# Notebook: a minibinder against a Tat-pathway signal protein

Target: twin-arginine translocation pathway signal protein from Alcaligenaceae (possibly one domain of it).

Target sequence: MNTNPFLASSPTISAPSFYADRQAAAQAVRMALPLIEAAMQDKERVGESGFLYLVIMDPASSPARDQFEEAILYEYAVGDPQHWDADYAAFARGKAYLSWRTGLDSHLVQTAYPQLLQKNDSTLWGTACLDGYVVASSGAHPWYDEAFAMTVAACLKAIVKGRAQTETRGLTL

Starting minibinder: SIRADHARQHGQTLARARVAHNPALSSLTAEEIQAYLDRLQERVEEWLAEHPFDISDEADREAIEAIVDEVLREEFGDV

Modelled complex:
């Protein structure tokens, strides 16, 4: 199955992350996919759709200066999008926006910080915020969406830290 | 299903937002809030037994919102 590169966009923001680029995000997804796909076989426990959509935000982006759509680093679809029975991309992007704007998992905002919600905000959970990484997942039960989003975020964090360790640096990049 | 999950999430999120943003409800105990959420869950499940839910459909979102507000009034009166 294709990697869905034509659904992903490169960040177009003026100050993107130096280490967390599109290739790092694609690698993070490839690292996480065996776990995600194996888990999705358990339709009762994980969810019956057979589809998943992932959104990864550029960790250097900021809602104070960037437009959300331009700050999306990478997107990926598990399962054939032509057979979708719902708009999984729209759900995942809505969740990503809420977490990107607030810096908090969407479920945490919705349950503990509802004063941060605005009109038209997603009412769905399924995101992970890890050390400035924001990832959203849609297509599984929401607690598994959260687990898959966190898995991708952790993989991306590892890749970025590895790049930073192997690069020669002065006082600036 | 993912659509039923969406209805439950939508209802819960709206219910908690209602409680958080209405000063008349600021004195509710955790027990009172949980009783409300439990009653809401029952009513959302009754609605789902008769209706598919599509979170992209404004009428469906409004139907769940109406249940949230109806149960709120039943539990706590006009506030």
């Amino acid at each position: 199955m294709n990697t869905n590169p034509f659904l992903a966009s490169s960040p177009t923001i003026s100050a993107p992350s130096f280490y967390a680029d599109r290739q790092a995000a694609a690698q993070a997804v490839r690292m996480a996919l065996p776990l995600i796909e194996a888990a999705m076989q358990d339709k009762e426990r994980v969810g019956e759709s057979g589809f998943l959509y992932l959104v990864i935000m550029d960790p250097a982006s900021s809602p104070a200066r960037d437009q959300f759509e331009e700050a999306i680093l990478y997107e990926y679809a598990v399962g054939d999008p032509q057979h979708w029975d719902a708009d999984y991309a729209a759900f995942a992007r809505g969740k990503a926006y809420l977490s990107w704007r607030t810096g908090l998992d969407s479920h945490l905002v919705q349950t503990a910080y509802p004063q941060l919600l605005q009109k038209n905000d997603s009412t769905l959970w399924g995101t992970a915020c890890l050390d400035g990484y924001v990832v959203a997942s849609s297509g599984a039960h929401p607690w598994y969406d959260e687990a898959f989003a966190m898995t991708v975020a952790a993989c991306l964090k590892a890749i970025v830290k590895g790049r930073a360790q192997t690069e020669t640096r002065g006082l600036t990049l | 299903s993912i659509r039923a999950d969406h209805a439950r999430q939508h209802g819960q999120t709206l219910a908690r937002a209602r409680v958080a943003h209405n000063p008349a409800l600021s004195s509710l105990t955790a027990e009172e809030i949980q009783a409300y959420l439990d009653r809401l869950q029952e009513r959302v499940e009754e609605w789902l037994a008769e209706h598919p839910f599509d979170i992209s459909d404004e009428a469906d979102r409004e139907a769940i919102e109406a249940i949230v507000d109806e149960v709120l009034r039943e539990e706590f009166g006009d506030v």

The structures and the changes in binding reported here all come from a structure prediction model's judgement of the interface; nothing was measured in the lab.

## Middle of helix 1: positions 16 and 10

The first candidate carries the substitution R16Q on the binder's first helix. Predicted binding is greatly reduced, so R16 stays. In the starting design, R16 rests against T111 of the target. Q16 is shorter and uncharged, and the model does not settle on a placement for it. With so little contact to compare, the cause of the large drop remains open.

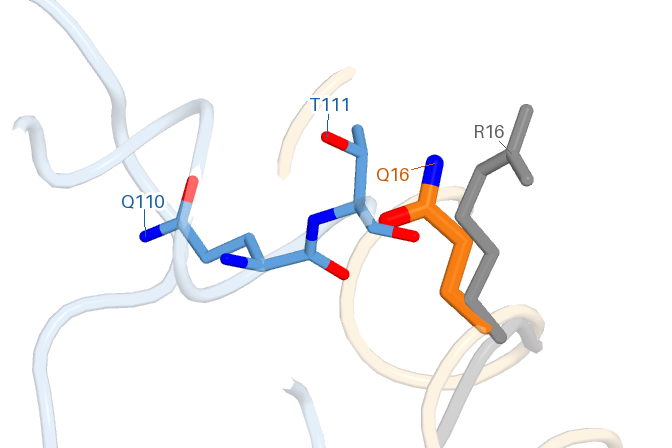
R16Q, with the old side chain in gray, the new one in orange and target residues Q110 and T111 in blue; the variant is laid onto the earlier design's pose. Here and below, any dashes link polar atoms that lie close in one sampled model; the text counts only contacts that most of the models share.

The next candidate is H10F, one face further up the same helix. Predicted binding is essentially unchanged, and H10 is kept. H10 both hydrogen-bonds to T123 of the target and lies against it. F10 keeps the packing but cannot make the hydrogen bond. Elsewhere, the binder's R16 gains a hydrogen bond to the backbone of T111. That gain may offset the loss, though the contacts cannot prove it.

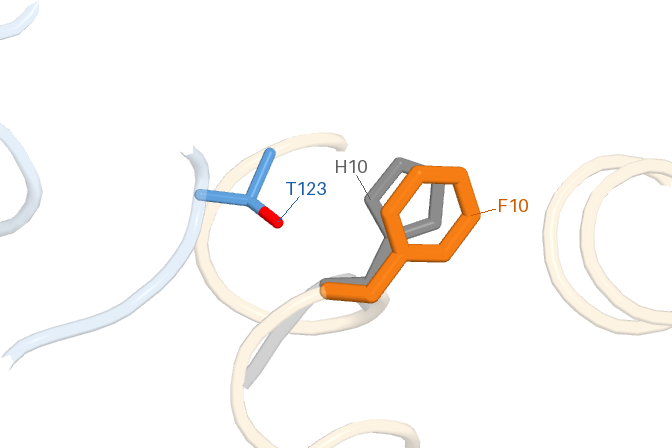
H10F beside target residue T123.

## Start of the binder: positions 5 and 1

D5L replaces an acidic side chain near the start of helix 1. The predicted effect is strongly negative, and the best design so far keeps D5. There, D5 hydrogen-bonds to H141 of the target and packs against P142. Leucine is close in size but has no polar group with which to replace that hydrogen bond, a likely reason for the loss. The model offers no dependable position for L5.

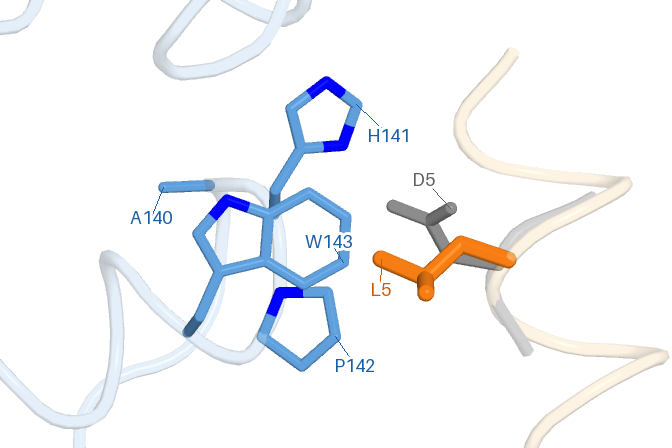
D5L near target residues A140, H141, P142 and W143, with the variant laid onto the earlier design's pose.

In the next candidate, S1D puts an acid at the binder's first residue. Predicted affinity falls steeply; S1 remains. S1 makes only marginal contact with E48 of the target. Since E48 is itself acidic, D1 probably brings in repulsion where there was little interaction to begin with. Its modelled position is uncertain, so this reading is tentative.

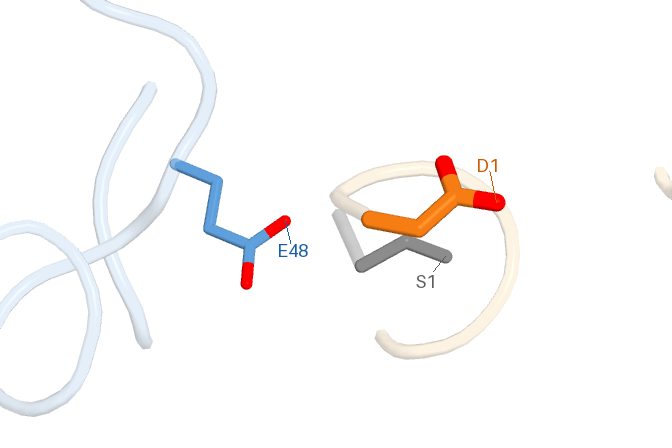
S1D near target residue E48.

## Far end of helix 1: position 20

A20M lengthens a small side chain toward the end of helix 1. Predicted binding is reduced, and A20 is retained. Both A20 and M20 pack against P114 of the target, and the binder's Q12 even gains contact with W125. More contact therefore does not bring a better prediction here. Perhaps the space beside P114 suits a small side chain better than a long one.

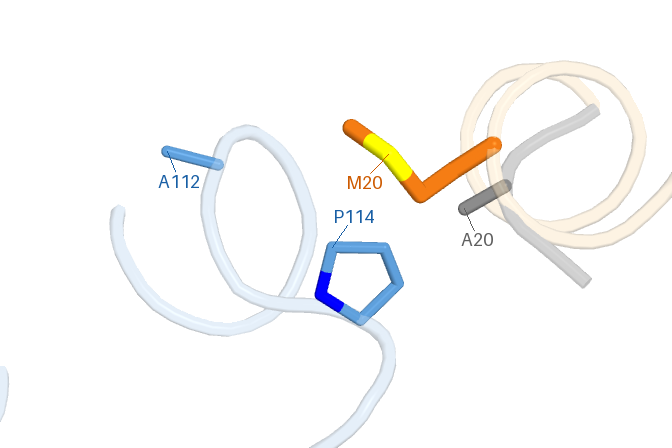
A20M near target residues A112 and P114.

## Near the start of helix 1: positions 6, 3 and 5

H6N swaps an aromatic ring for a small amide. The substitution is predicted to diminish binding severely, so H6 stays in place. H6 packs against F91 and L124, two hydrophobic residues of the target. Asparagine is polar and has no ring to cover them, which plausibly accounts for the drop. N6 has no reliable modelled placement.

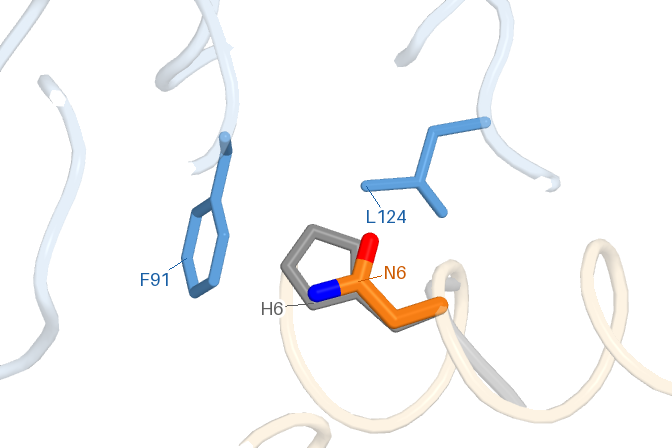
H6N near target residues F91 and L124, with the variant laid onto the earlier design's pose.

R3Y comes next, exchanging a positive charge for a neutral aromatic. Predicted binding is much reduced, and R3 is kept. The side chain of R3 hydrogen-bonds to the backbone of D85 on the target. Tyrosine gives up the positive charge next to this acidic residue, which probably costs the interface. How Y3 would sit is unclear from the model.

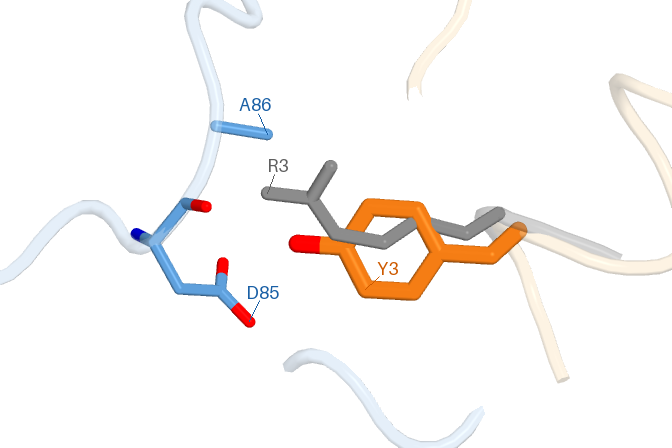
R3Y near target residues D85 and A86, with the variant laid onto the earlier design's pose.

Position 5 returns with D5E, which preserves the negative charge. Even so, the predicted effect is strongly negative, and D5 carries on. D5 supplies the hydrogen bond to H141 and the packing on P142. Glutamate has the same charge on a longer side chain, so length seems to matter as well as charge. The model is not sure where E5 goes.

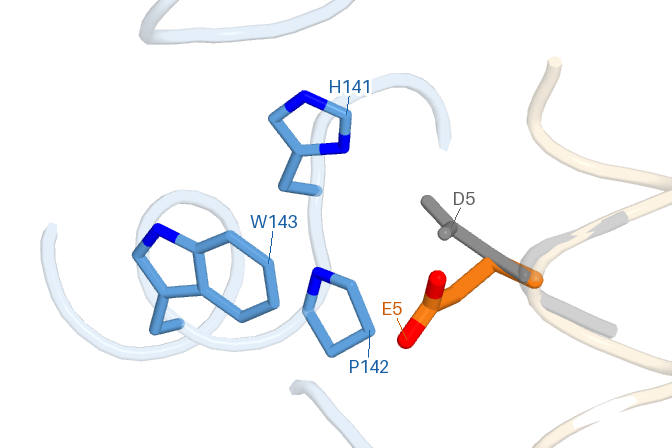
D5E near target residues H141, P142 and W143.

## Helix 1 again: positions 20 and 11

A20Q places a longer, polar side chain beside P114. Predicted affinity drops sharply, leaving A20 in the best design so far. A20 packs on P114 as before, while Q20 has no trustworthy placement. The added size is again a reasonable suspect, though without a settled pose it cannot be confirmed.

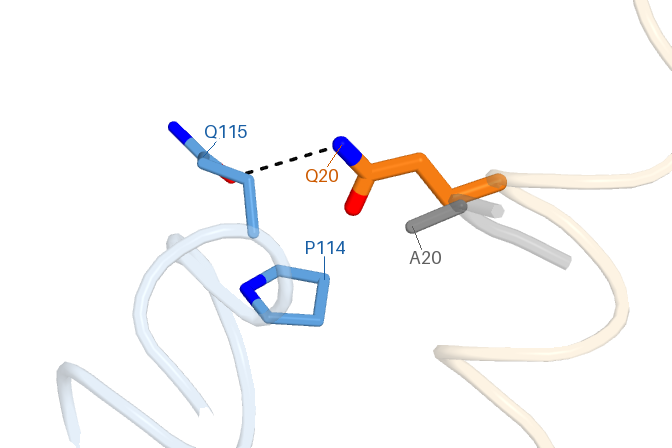
A20Q near target residues P114 and Q115.

A20K tries a long, positively charged side chain at the same place. Predicted binding is reduced, and alanine is kept. The model cannot fix K20 in place, so it shows no new partner to make up for the disturbed packing on P114. Like M20 and Q20, K20 is much larger than alanine.

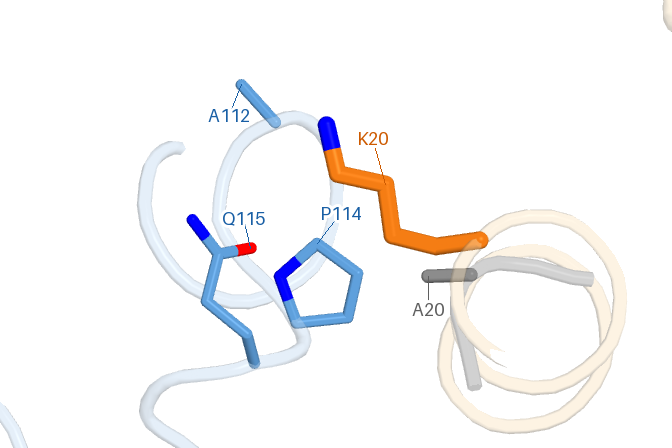
A20K near target residues A112, P114 and Q115.

G11A adds a single methyl group in helix 1. The substitution is predicted to diminish binding, and G11 stays. G11 has no lasting contact with the target, and A11 shows no dependable one either. The contacts do not explain this result.

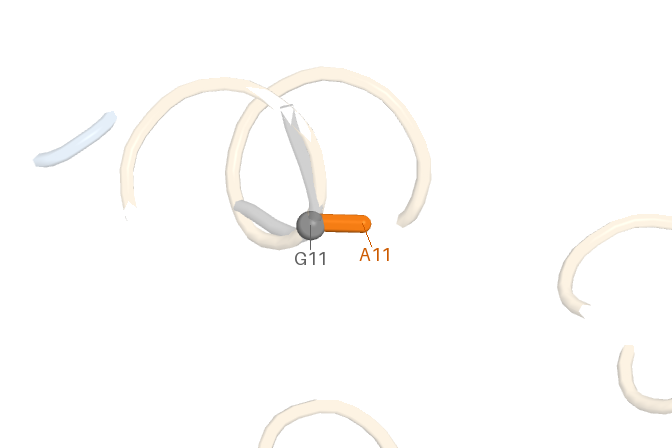
G11A on the binder, where no target residue is close enough to be drawn.

## The loop: positions 56 and 55

S56E moves to a loop of the binder and replaces a small polar residue with a longer acidic one. Predicted binding is improved, and E56 is carried forward. S56 hardly reaches F91 of the target, whereas E56 packs against it. The extra length likely helps, even though E56 also lies near D87, a residue of like charge. At the other end of the interface, I2 exchanges packing on G139 for packing on H141, and its backbone hydrogen-bonds to E48. These shifts may contribute too.

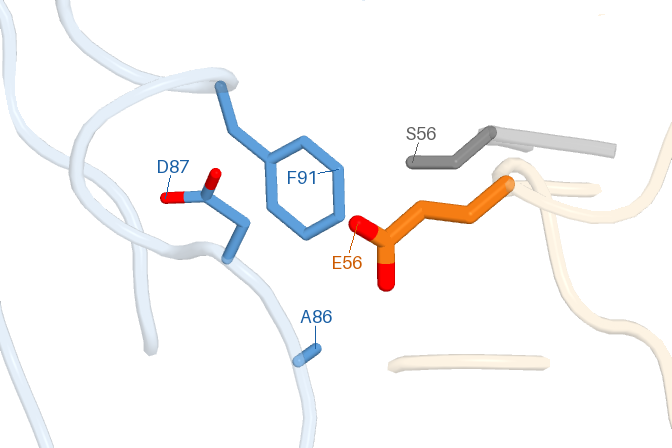
S56E near target residues A86, D87 and F91.

I55L, made alongside E56, swaps one hydrophobic side chain for another of the same size. Predicted affinity rises, so L55 joins the best design so far. Both I55 and L55 pack against F91 and L124 of the target. The listed contacts are the same and do not account for the gain; the different branching of leucine may simply fit better.

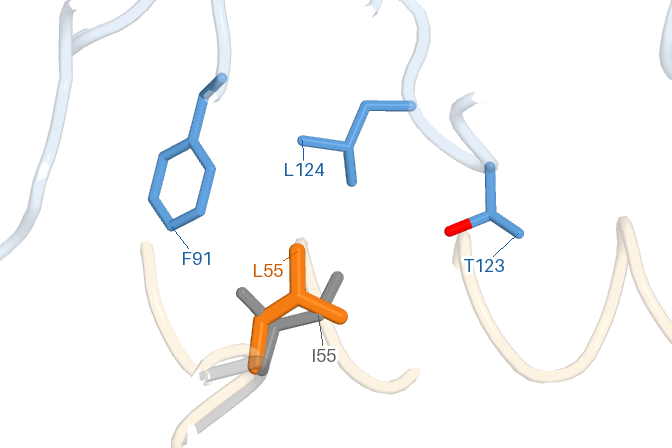
I55L near target residues F91, T123 and L124.

## Middle of helix 1: positions 16 and 13

R16N returns to position 16, now with L55 and E56 in place. The substitution is predicted to boost binding, and N16 is carried forward. R16 had hydrogen-bonded to the backbone of T111 and packed on T111 and P114. N16 hydrogen-bonds to the backbone of Q110 instead and still packs on P114, while D5 loses its packing on H141. A short polar side chain appears to suit this spot. Glutamine, its longer relative, fared badly here, but in the starting background, so the two results are not a strict comparison.

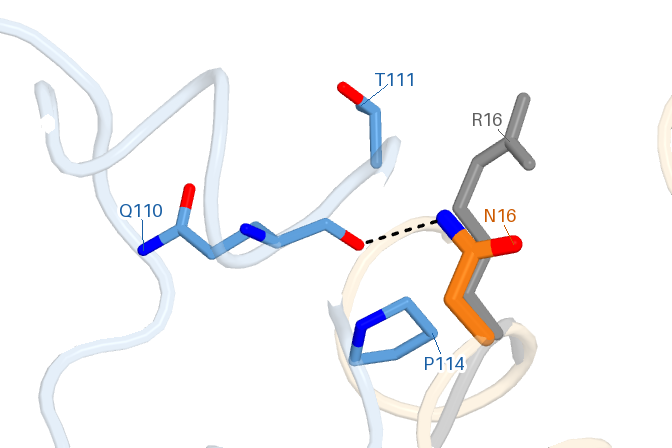
R16N near target residues Q110, T111 and P114.

T13N sits one turn before N16. Predicted binding is greatly reduced, and T13 is retained. T13 packs on Q110 and T123 and hydrogen-bonds to the backbone of T123. N13 keeps that hydrogen bond and the Q110 contact, and adds a hydrogen bond to W125, but loses its packing on T123. Asparagine lacks threonine's methyl group, which may be why. The whole pose also shifts: I2 leaves G47 and E48 for Y88 and F91, so the loss cannot be pinned to position 13 alone.

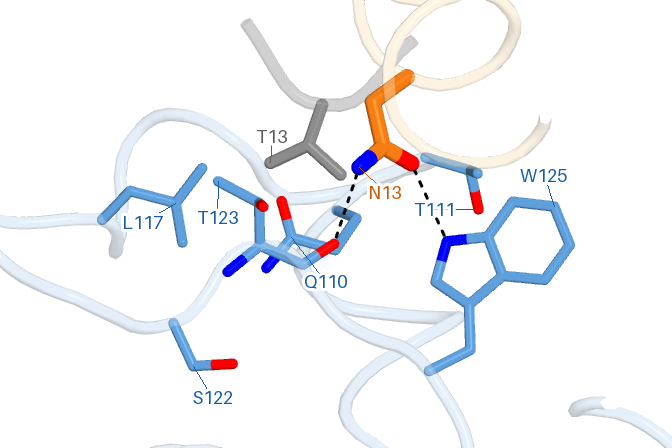
T13N near target residues Q110, T111, L117, S122, T123 and W125.

## Both ends of helix 1: positions 20 and 5

A20L tests a bulky hydrophobic side chain in the updated design. The predicted effect is strongly negative, and A20 remains. A20 packs on P114 and Q115 of the target; L20 keeps only P114. Far away, I2 gives up G47 and E48 and turns to Y88 and G139. Extra bulk at position 20 may disturb how the helix lies.

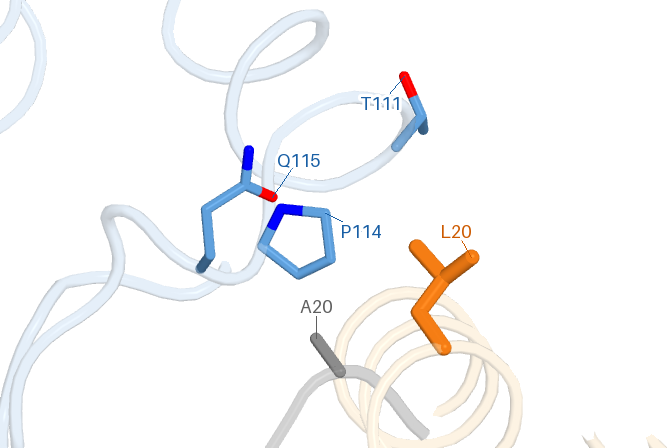
A20L near target residues T111, P114 and Q115.

D5Y puts a large aromatic at position 5. Predicted affinity falls heavily, and D5 stays. The acid's hydrogen bond to H141 and packing on P142 have no dependable replacement in the model. Tyrosine is both uncharged and much larger, and either difference could be responsible.

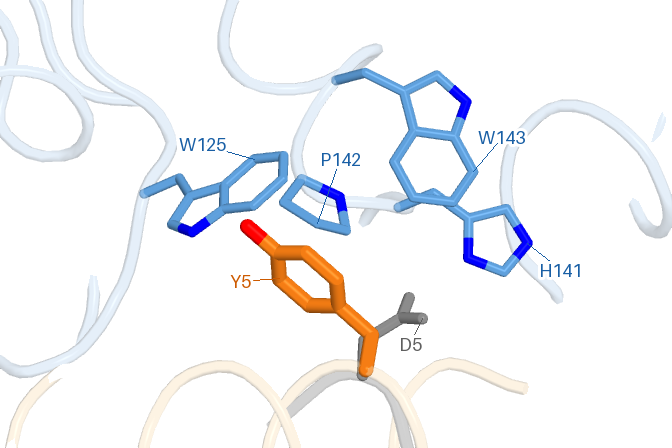
D5Y near target residues W125, H141, P142 and W143, with the variant laid onto the earlier design's pose.

A20Q is then repeated in the updated design. Predicted binding is again much reduced, and alanine holds its place. This time Q20 has a visible role: it hydrogen-bonds to the backbone of T111 and packs on P114, and Q12 gains contact with W125. Yet the contact with Q115 is gone, and I2 again loses G47 and E48. The new hydrogen bond evidently does not make up for the larger side chain in the prediction.

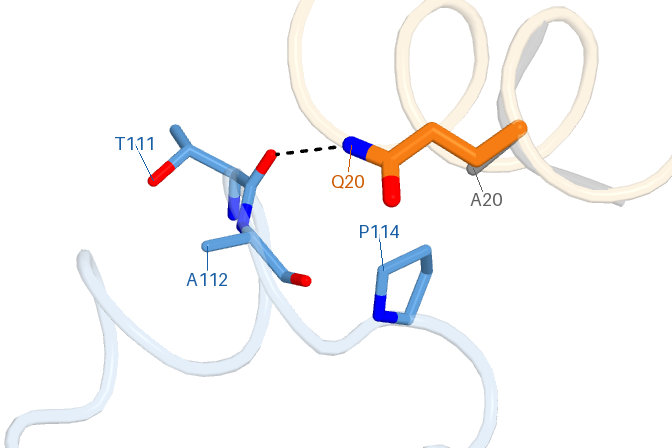
A20Q near target residues T111, A112 and P114, with the old binder laid onto the new pose.

## The complete interface

The overall best design is the starting minibinder with S56E, I55L and R16N. Its predicted binding is far better than that of the start, and its modelled interface is confident.

Final minibinder: SIRADHARQHGQTLANARVAHNPALSSLTAEEIQAYLDRLQERVEEWLAEHPFDLEDEADREAIEAIVDEVLREEFGDV

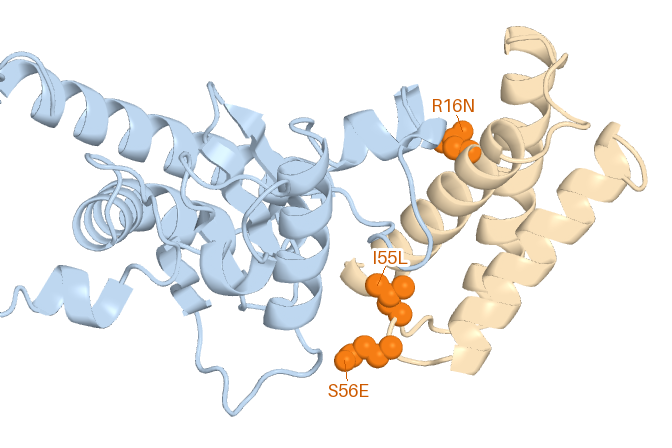
The whole final complex, with the target in pale blue, the binder in pale orange and the side chains that differ from the start as orange spheres.

## What this target wants from a binder

The predictions favor one helix lying along the target, supported by a short loop.

At the start of the helix, position 5 wants aspartate specifically: leucine, glutamate and tyrosine are all predicted to be much worse beside H141 and P142. Position 3 favors arginine, whose positive charge suits acidic D85. Position 1 is better without an acid near E48.

Next comes the hydrophobic patch of F91 and L124. Histidine at position 6 covers it where asparagine does not, and leucine at position 55 is favored over isoleucine. Glutamate at position 56 adds packing on F91 and, in the final model, a hydrogen bond to the backbone of D87, despite the like charge nearby.

Along the middle, T13 is worth keeping for its packing and hydrogen bond at T123. Position 10 tolerates either histidine or phenylalanine, so an aromatic ring seems sufficient there. Position 16 favors asparagine over arginine; glutamine did poorly, though in an earlier background. Q9, which spans L124, W125 and P142, and H21, near Q115 and L117, also contribute contacts but were never varied, so their importance is untested.

At position 20, keep alanine. Methionine, lysine, leucine and glutamine all lower the prediction, whether hydrophobic, charged or polar, which points to size as the shared problem. G11 is also best left alone, for reasons the contacts do not reveal.

The broader lesson is that an added contact is not automatically a gain: several candidates acquired new ones and were still predicted to bind less well.